# Substitutions in a minibinder against an ASCH domain-containing protein

The target was an ASCH domain-containing protein from Bacillota.

Target sequence: MIYKMKLLENEFNNIKHNGKILEVRLNDEKRKNIKSGDEIIFYKLPYMKEYIGVYVEQVYVFSSFLEVYTKFPKEYFGYSNISMEEIMKKIYTIYTKEQEKVKGVMVIKFRVESKSYQ

Starting minibinder: SRRKVEAIIEFARKAGAKYPELRKPAEEFLEKFSKAVKIGERAIPDVYGEFSREGLADGFDVHRMLENFLDQVEEEEKKQ

Predicted structure:
Amino acid sequence: MIYKMKLLENEFNNIKHNGKILEVRLNDEKRKNIKSGDEIIFYKLPYMKEYIGVYVEQVYVFSSFLEVYTKFPKEYFGYSNISMEEIMKKIYTIYTKEQEKVKGVMVIKFRVESKSYQ
Amino acid sequence: SRRKVEAIIEFARKAGAKYPELRKPAEEFLEKFSKAVKIGERAIPDVYGEFSREGLADGFDVHRMLENFLDQVEEEEKKQ
Repeated sequence: MIYKMKLLENEFNNIKHNGKILEVRLNDEKRKNIKSGDEIIFYKLPYMKEYIGVYVEQVYVFSSFLEVYTKFPKEYFGYSNISMEEIMKKIYTIYTKEQEKVKGVMVIKFRVESKSYQ
Repeated sequence: SRRKVEAIIEFARKAGAKYPELRKPAEEFLEKFSKAVKIGERAIPDVYGEFSREGLADGFDVHRMLENFLDQVEEEEKKQ
């Protein structure tokens, strides 16, 4: 299966340059079937002219965002020099506690395809 | 970009009015989205492109906010 996702410019660049290998989303209807061996194409916002193709290596599901950022080094998500408190504040500007409780949280570990850069 | 912002606001209001289960999600989205747009206008005029690179270091991701709301609308519409 091939999925398409969008990343902010800094998140996209973190894949290219800074060792980002984890992406976090709600475990919602659009994403819950993503599994090992699937492919994702990440498009660089805002113009979506650049993209990176990746293979899904592993998917993890957690009940909360706090568990996610406690489990894995922050650097694997592309974060540096940012506190846990600041990460949580940013996350809850996008999602609500109710969504987190009802849907759960998905972590996608991926590996970049060597031929994916354009 | 101001026309696009206003269209998003109108869409969210209409979705909240049409589906009772979306009333609270739409209100929450509009509050967060309006705040993010206001901060972006002070720092960078183009909230959808240039804003996200420079004006949202404070933690707002308007693309993810909008995506999250649109996903909730889509899920509610599938119940109809």

All structures and outcomes described here reflect a computational prediction of the interface, and none was measured in a laboratory.

1. The first design carried F60H, R64E and D71E. Binder Phe60 had rested on target Thr93, and Asp71 had formed salt bridges with target Lys30 and Arg31. Binder Arg64 had paired with target Glu23, hydrogen-bonded to Tyr95 and the Val24 backbone, and lain against Arg25 and Ile94. The set was predicted to be severely damaging, and no reliable binding arrangement emerged. Reversing the charge at 64 probably turned attraction to target Glu23 into repulsion. The starting design remained the incumbent, the best so far.

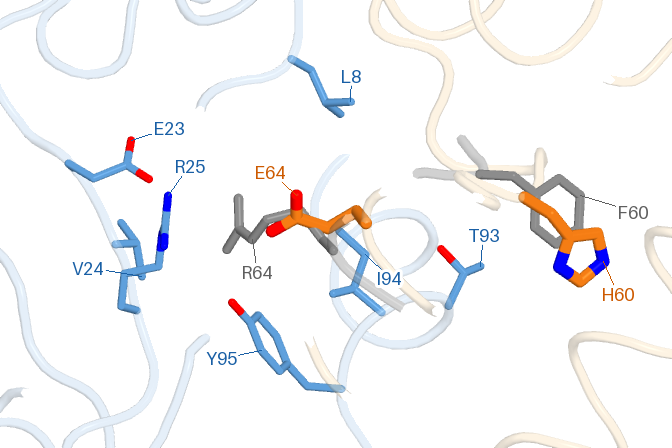
R64E and F60H near target Glu23, Arg25 and Thr93, with old side chains gray, new ones orange and target residues blue. The close-ups each come from a single predicted structure, whose polar contacts are dashed; only those that persist from model to model count as bonds in the text.

2. E67Q, N68D and D71R altered the binder's fourth helix. Glu67 had paired with target Arg25 and Arg31, and Asp71 with target Lys30 and Arg31. Binder Asn68 had touched target Tyr95 and hydrogen-bonded to Gln99 and the Ile94 backbone. The modelled interface deteriorated sharply, leaving the binder's placement uncertain. Removing acids and presenting arginine to a basic patch was a likely cause.

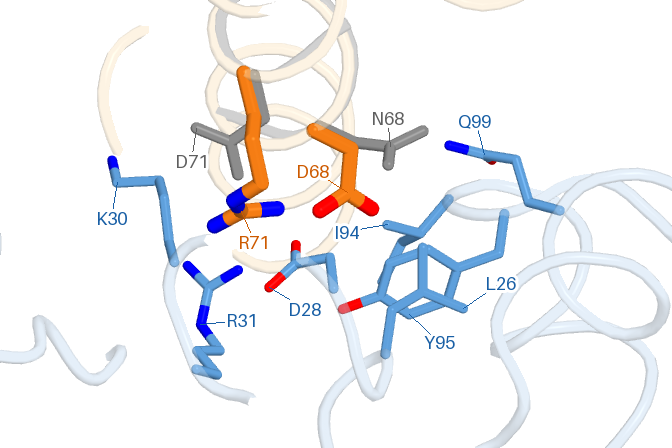
D71R and N68D, overlaid on the incumbent's pose, near target Lys30, Arg31, Ile94 and Gln99.

3. The next design combined S52A, F60L and R64L. Binder Ser52 had lacked a lasting contact, Phe60 had met target Thr93, and Arg64 had engaged the site around target Glu23. These substitutions were expected to reduce affinity greatly, and the complex could not be modelled with confidence. Leucine could supply neither arginine's charge nor its hydrogen bonds, which may explain the loss.

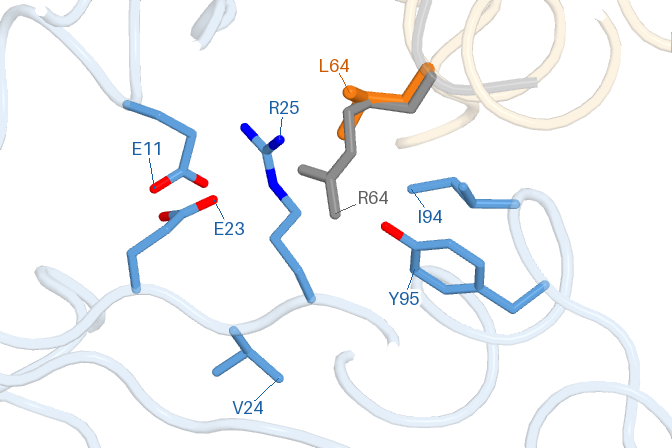
R64L beside target Glu23, Val24, Arg25, Ile94 and Tyr95.

4. K32I, E50D and E75R came together. Binder Lys32 had touched target Thr93 and hydrogen-bonded to the Tyr92 backbone, Glu75 had touched target Glu29 and paired with Lys103, and binder Glu50 had no regular partner. The prediction was of severe damage, with no dependable complex. Arginine facing target Lys103 may have been repelled, although the loss of the lysine's hydrogen bond could also have mattered.

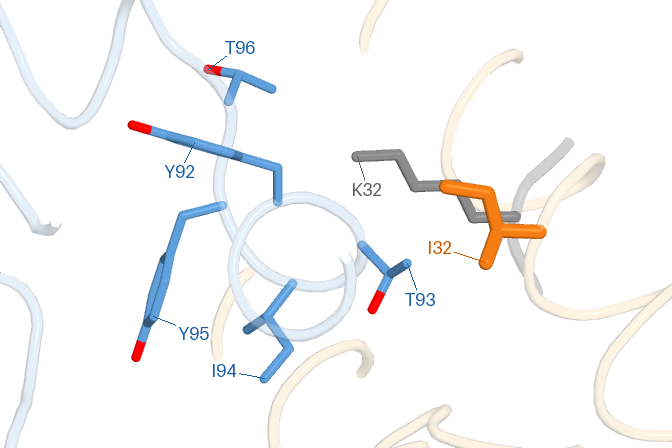
K32I beside the target stretch from Tyr92 to Thr96.

5. This design introduced E50V, N68L and Q72I. Binder Asn68 had hydrogen-bonded to target Ile94 and Gln99, while binder Gln72 had only brushed that glutamine and Glu50 had been free of the target. The modelled interface deteriorated greatly, and new contacts could not be assigned. Leucine resembles asparagine in size, so the missing amide was a plausible cause.

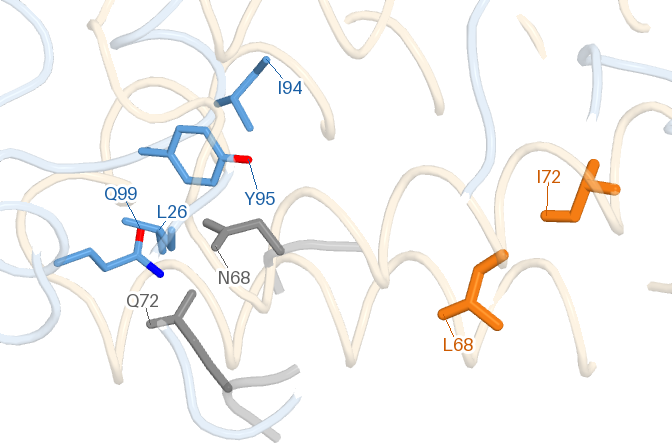
N68L and Q72I, overlaid on the incumbent's pose, near target Ile94, Tyr95 and Gln99.

6. E28N, F60Y and R64F followed. Binder Glu28 had grazed target Thr96, Phe60 had lain on target Thr93, and Arg64 had bonded to target Glu23, Val24 and Tyr95. A large reduction in affinity was expected, and the binder found no convincing position. A phenyl ring presumably could not satisfy the polar groups that had received the arginine.

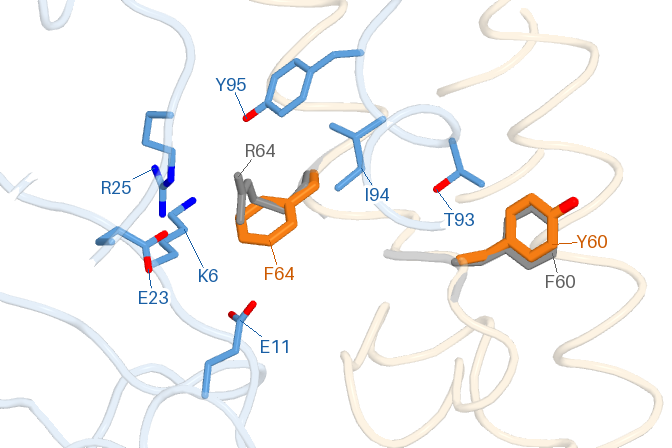
R64F and F60Y, overlaid on the incumbent's pose, near target Glu23, Thr93 and Tyr95.

7. The substitutions were E50H, R64V and M65Y. Binder Met65 had leaned on target Thr93 and Arg64 had reached target Glu23, whereas binder Glu50 had made no persistent contact. The design was predicted to be highly damaging, and its geometry stayed unresolved. Short, nonpolar valine probably left the arginine's partners unsatisfied, but the tyrosine's effect could not be separated.

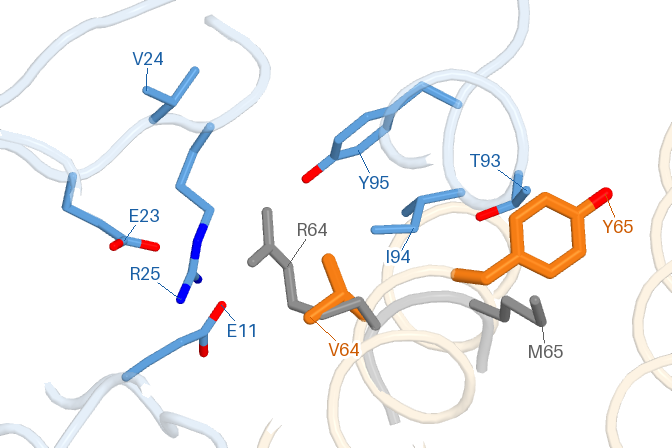
R64V and M65Y, overlaid on the incumbent's pose, near target Glu23, Thr93 and Ile94.

8. K32R, F60V and D61T changed the binder's second helix and a loop. Lys32 had contacted target Tyr92 and Thr93, Phe60 had met target Thr93, and Asp61 had lain against target Leu8 and Ile94, near the like charge of Glu11. The modelled interface improved, and this design became the incumbent. The binder shifted, bringing Val60 onto target Leu8 and Glu11 and Thr61 onto target Thr93 and Ile94, while Arg32 only skimmed the target. Binder His63 gained target Leu8 and Glu74 paired with target Lys30, although binder Arg53 lost its salt bridge to target Glu9. Better packing around Leu8 may have helped, but no substitution was tested alone.

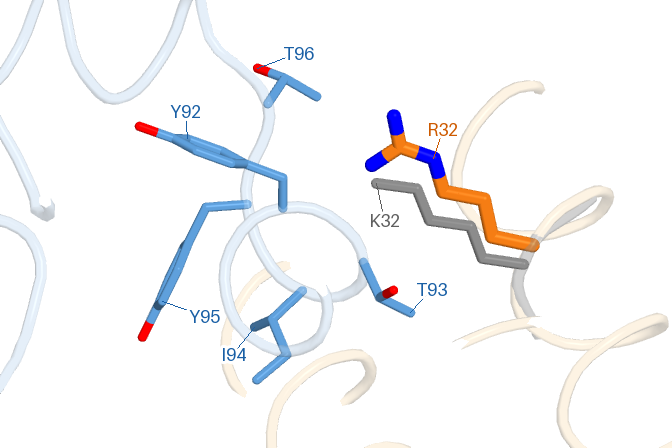
K32R beside the target stretch from Tyr92 to Thr96.

9. P45L, S52T and T61D were made in the new incumbent. Binder Pro45 and Ser52 had lacked stable contacts, and Thr61 had rested on target Thr93 and Ile94. The combination was predicted to be strongly advantageous and was carried forward as the incumbent. After another shift, binder Leu45 lay against target Tyr47 and Met48, and Thr52 against target Leu8, while the restored Asp61 made only glancing contact. Binder Asp46 hydrogen-bonded to target Tyr47, Tyr19 met target Thr93 and Leu56 met target Asn10, while binder Val60 lost its contacts. The gain probably came from new packing along the third helix, which removal of a proline may also have steadied.

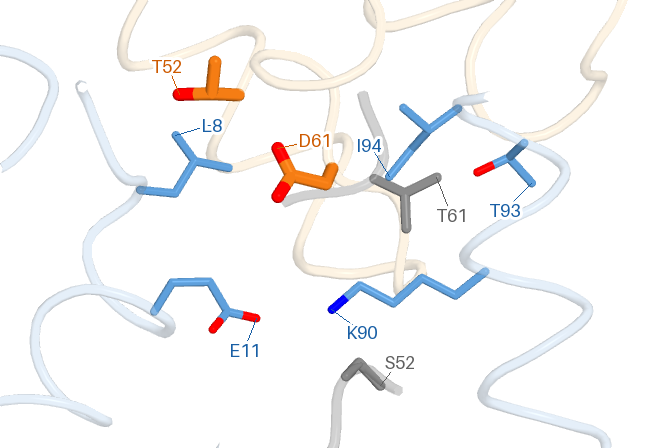
T61D and S52T near target Leu8, Glu11, Thr93 and Ile94.

10. The next design carried R42Q, D71K and E75D. Binder Arg42 had lain against target Tyr47, Asp71 had paired with target Lys30 and Arg31, and Glu75 with target Lys103. Expected affinity fell steeply, and no trustworthy arrangement remained. Lysine at 71 would face positive charges, and the shorter acid at 75 may have fallen short of its partner.

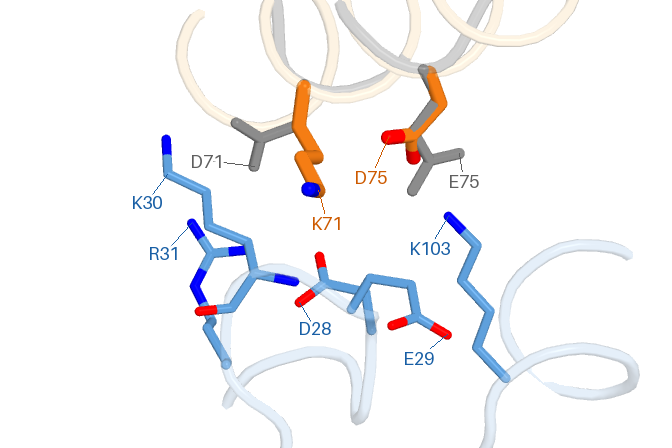
D71K and E75D, overlaid on the incumbent's pose, near target Lys30, Arg31 and Lys103.

11. Y19F, R64H and E67L were tried together. Binder Tyr19 had touched target Thr93, Arg64 had held its network around target Glu23, and Glu67 had bridged target Arg25 and Arg31. The modelled interface deteriorated severely, leaving its contacts undefined. Histidine is shorter than arginine and mostly neutral, and leucine is uncharged, so the salt bridges at both positions were probably forfeited.

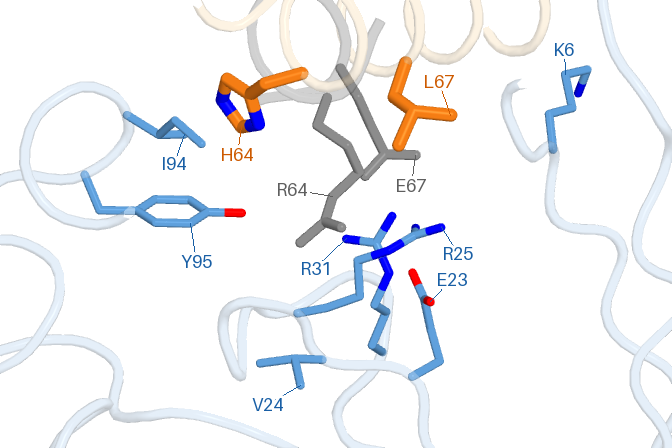
R64H and E67L near target Glu23, Arg25 and Arg31.

12. This design combined R42F, H63F and D71E. Binder Arg42 had contacted target Tyr47, His63 had nestled among target Lys6, Leu8 and Leu45, and Asp71 had paired with target Lys30 and Arg31. The set was predicted to be very damaging, and the binder could not be placed securely. The cause was unclear. D71E preserved the charge, but here, as in design 1, its companions obscured its effect.

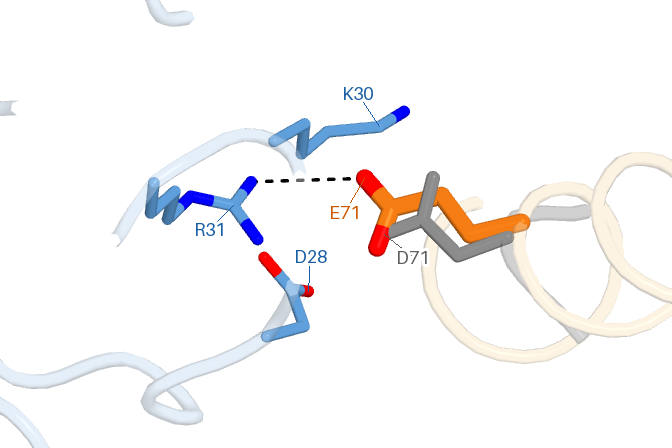
D71E beside target Asp28, Lys30 and Arg31.

13. I39K, H63Y and F69Y came next. Of the old binder residues, only His63 had consistently touched the target, at Lys6, Leu8 and Leu45. The substitutions were expected to reduce affinity. Tyr63 kept target Leu8 and Leu45 but not Lys6, which now had the like charge of binder Lys4 nearby. Despite some gains elsewhere, binder Tyr19, Leu45 and Thr52 lost target Thr93, Met48 and Leu8, respectively. The larger ring may have disturbed the binder's seating, though the other substitutions could have acted indirectly.

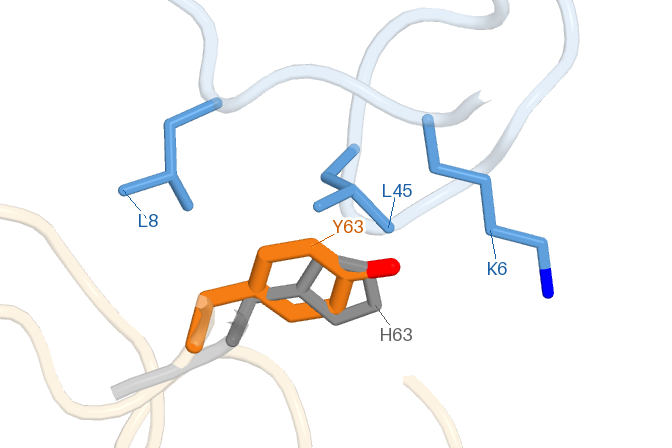
H63Y among target Lys6, Leu8 and Leu45.

14. The design contained L45Y, D61N and E67K. Binder Leu45 had pressed against target Tyr47 and Met48, Asp61 had grazed target Leu8, Glu11 and Ile94, and Glu67 had paired with target Arg25 and Arg31. Severe damage was predicted, with no well-defined complex. Placing lysine by those arginines seemed the likeliest cause, and tyrosine may also have crowded the leucine's site.

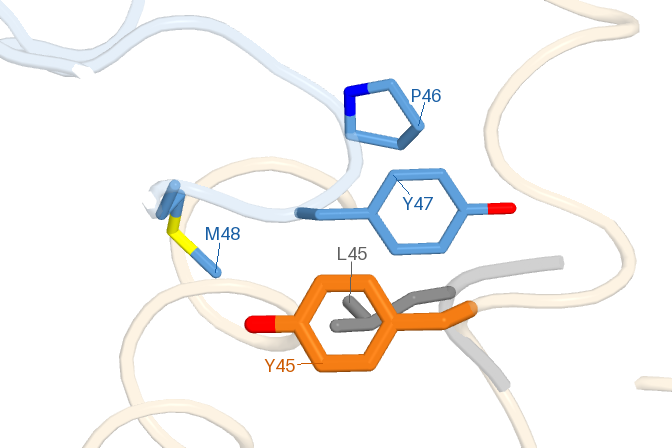
L45Y, overlaid on the incumbent's pose, near target Pro46, Tyr47 and Met48.

15. V60L, V62S and E75K were introduced. Binder Val60 had no lasting partner in the incumbent, Val62 had lightly touched target Leu8, and Glu75 had paired with target Lys103. The modelled interface deteriorated greatly, and the binding mode became uncertain. As in design 4, a positive charge at 75 may have been repelled by that lysine.

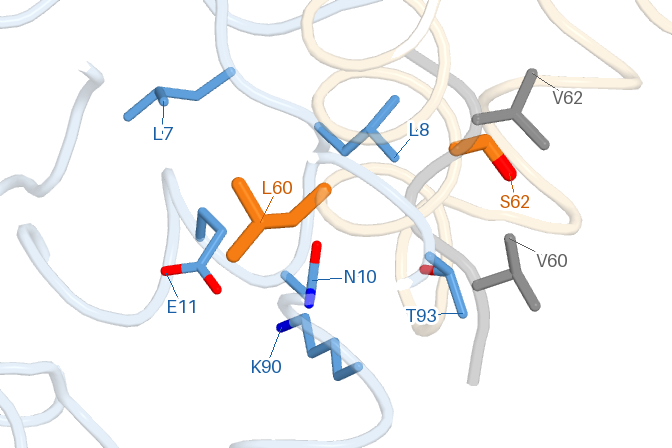
V60L and V62S, overlaid on the incumbent's pose, near target Leu8, Asn10 and Glu11.

16. R42S, L45A and M65H followed. Binder Arg42 had rested on target Tyr47, Leu45 on target Tyr47 and Met48, and Met65 on target Ile94. The design was expected to reduce affinity sharply. Neither Ser42 nor Ala45 held the target. Binder His65 kept target Ile94 and added a hydrogen bond to the Thr93 backbone, but binder Tyr19 lost that threonine and Arg64 lost its bond to target Val24. Lost packing around target Tyr47 probably contributed, and new polar contacts did not compensate.

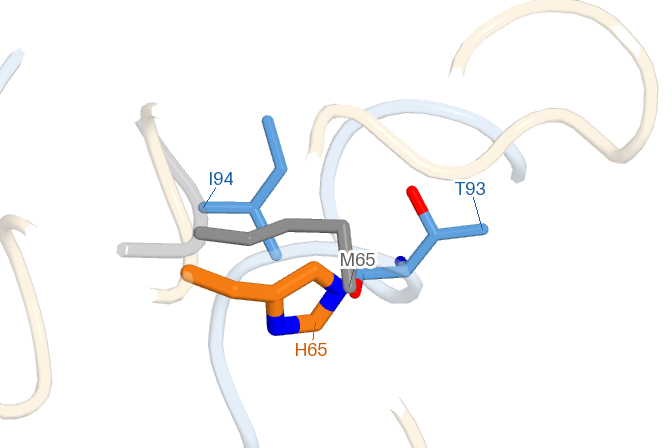
M65H beside target Thr93 and Ile94.

17. The substitutions were T52F, R64Q and D71H. Binder Thr52 had met target Leu8, Arg64 had paired with target Glu23, and Asp71 with target Lys30 and Arg31. They were predicted to be heavily damaging, and no credible placement resulted. Glutamine and histidine can hydrogen-bond but probably could not replace the salt bridges, and phenylalanine may have been too bulky.

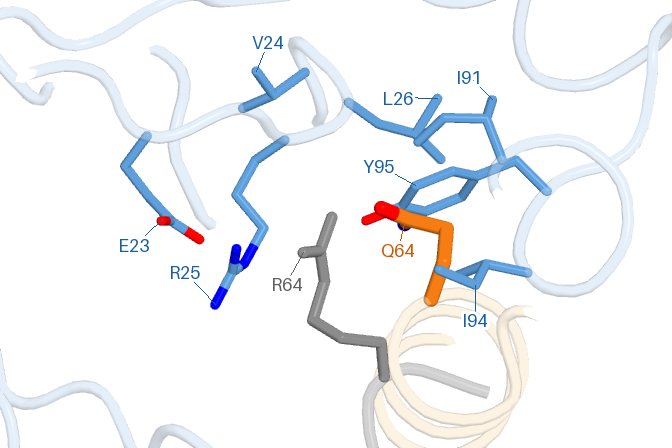
R64Q, overlaid on the incumbent's pose, near target Glu23, Val24 and Tyr95.

18. R32K, E54K and D58Q changed binder residues that had made no sustained contact with the target. They were predicted to be tolerated, with essentially no change, and the incumbent stayed. The new side chains also remained unengaged, which probably explained why even a charge reversal mattered little.

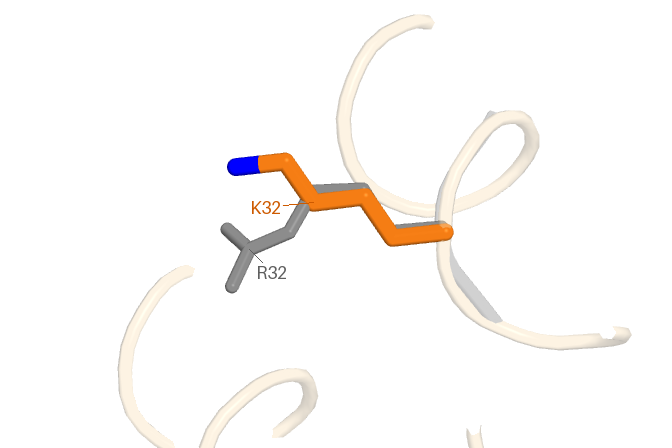
R32K, with no target residue near enough to be drawn.

19. This design combined I39K, G49A and H63D. Binder Ile39 had lacked a target partner, Gly49 had brushed target Pro46, and His63 had contacted target Lys6, Leu8 and Leu45. The modelled interface deteriorated. Ala49 reached target Pro46 and Tyr47, and Asp63 formed a salt bridge with target Lys6 but gave up Leu8. Binder Leu45 and Thr52 again lost target Met48 and Leu8. This packing may have been worth more than the new charge pair, although I39K, shared with design 13, could have been responsible in both.

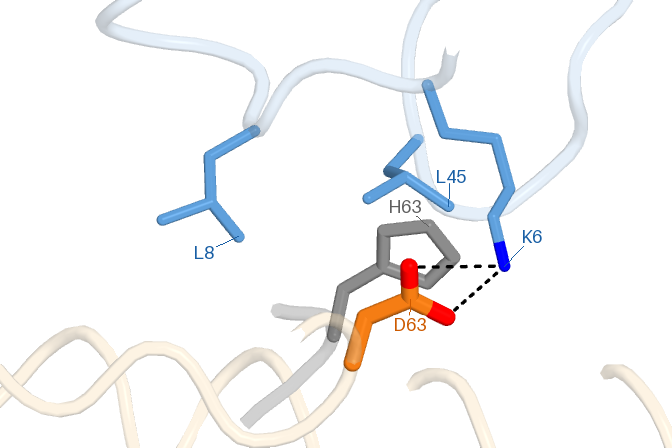
H63D among target Lys6, Leu8 and Leu45.

Design 9 was the best overall, with a confidently modelled interface predicted to be far better than the starting one. It carried K32R, P45L, S52T and F60V, with position 61 returned to aspartate.

Final minibinder: SRRKVEAIIEFARKAGAKYPELRKPAEEFLERFSKAVKIGERAILDVYGEFTREGLADGVDVHRMLENFLDQVEEEEKKQ

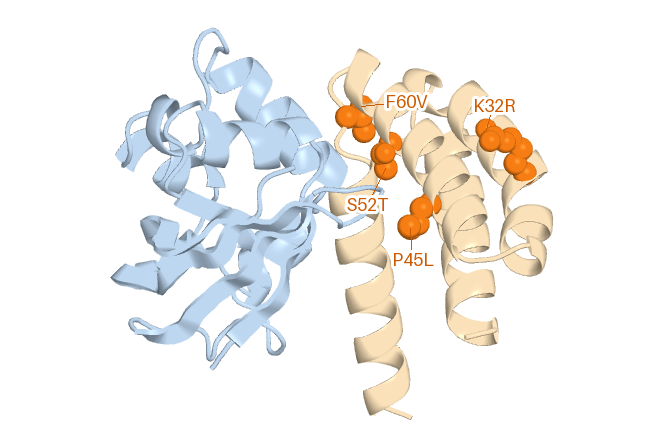
The whole final complex, with the target pale blue, the binder pale orange and the side chains that differ from the start as orange spheres.

The predictions favored a polar fourth helix matched to the target's charges. Binder position 64 called for arginine, long and positive enough to pair with target Glu23 while bonding to Val24 and Tyr95. Every design that replaced it fared far worse. Binder Glu67, Asp71 and Glu75 supplied acids for target Arg25, Lys30, Arg31 and Lys103, and binder Asn68 and Gln72 supplied amides for hydrogen bonds around target Gln99.

The predictions also favored packing beside that helix: binder Leu45 and Arg42 on target Tyr47, supported by a hydrogen bond from binder Asp46, with binder Thr52 and His63 on target Leu8, and Tyr19 and Met65 on target Thr93 and Ile94. Binder positions 32, 54 and 58 accepted the polar replacements tried in the best design. Because substitutions always came in groups, these preferences remained inferences. The changes to avoid, as far as the predictions showed, were replacing binder Arg64, putting positive charge at 67, 71 or 75, removing the amide at 68, shortening 42 and 45 together, and giving up the packing on target Leu8 and Met48.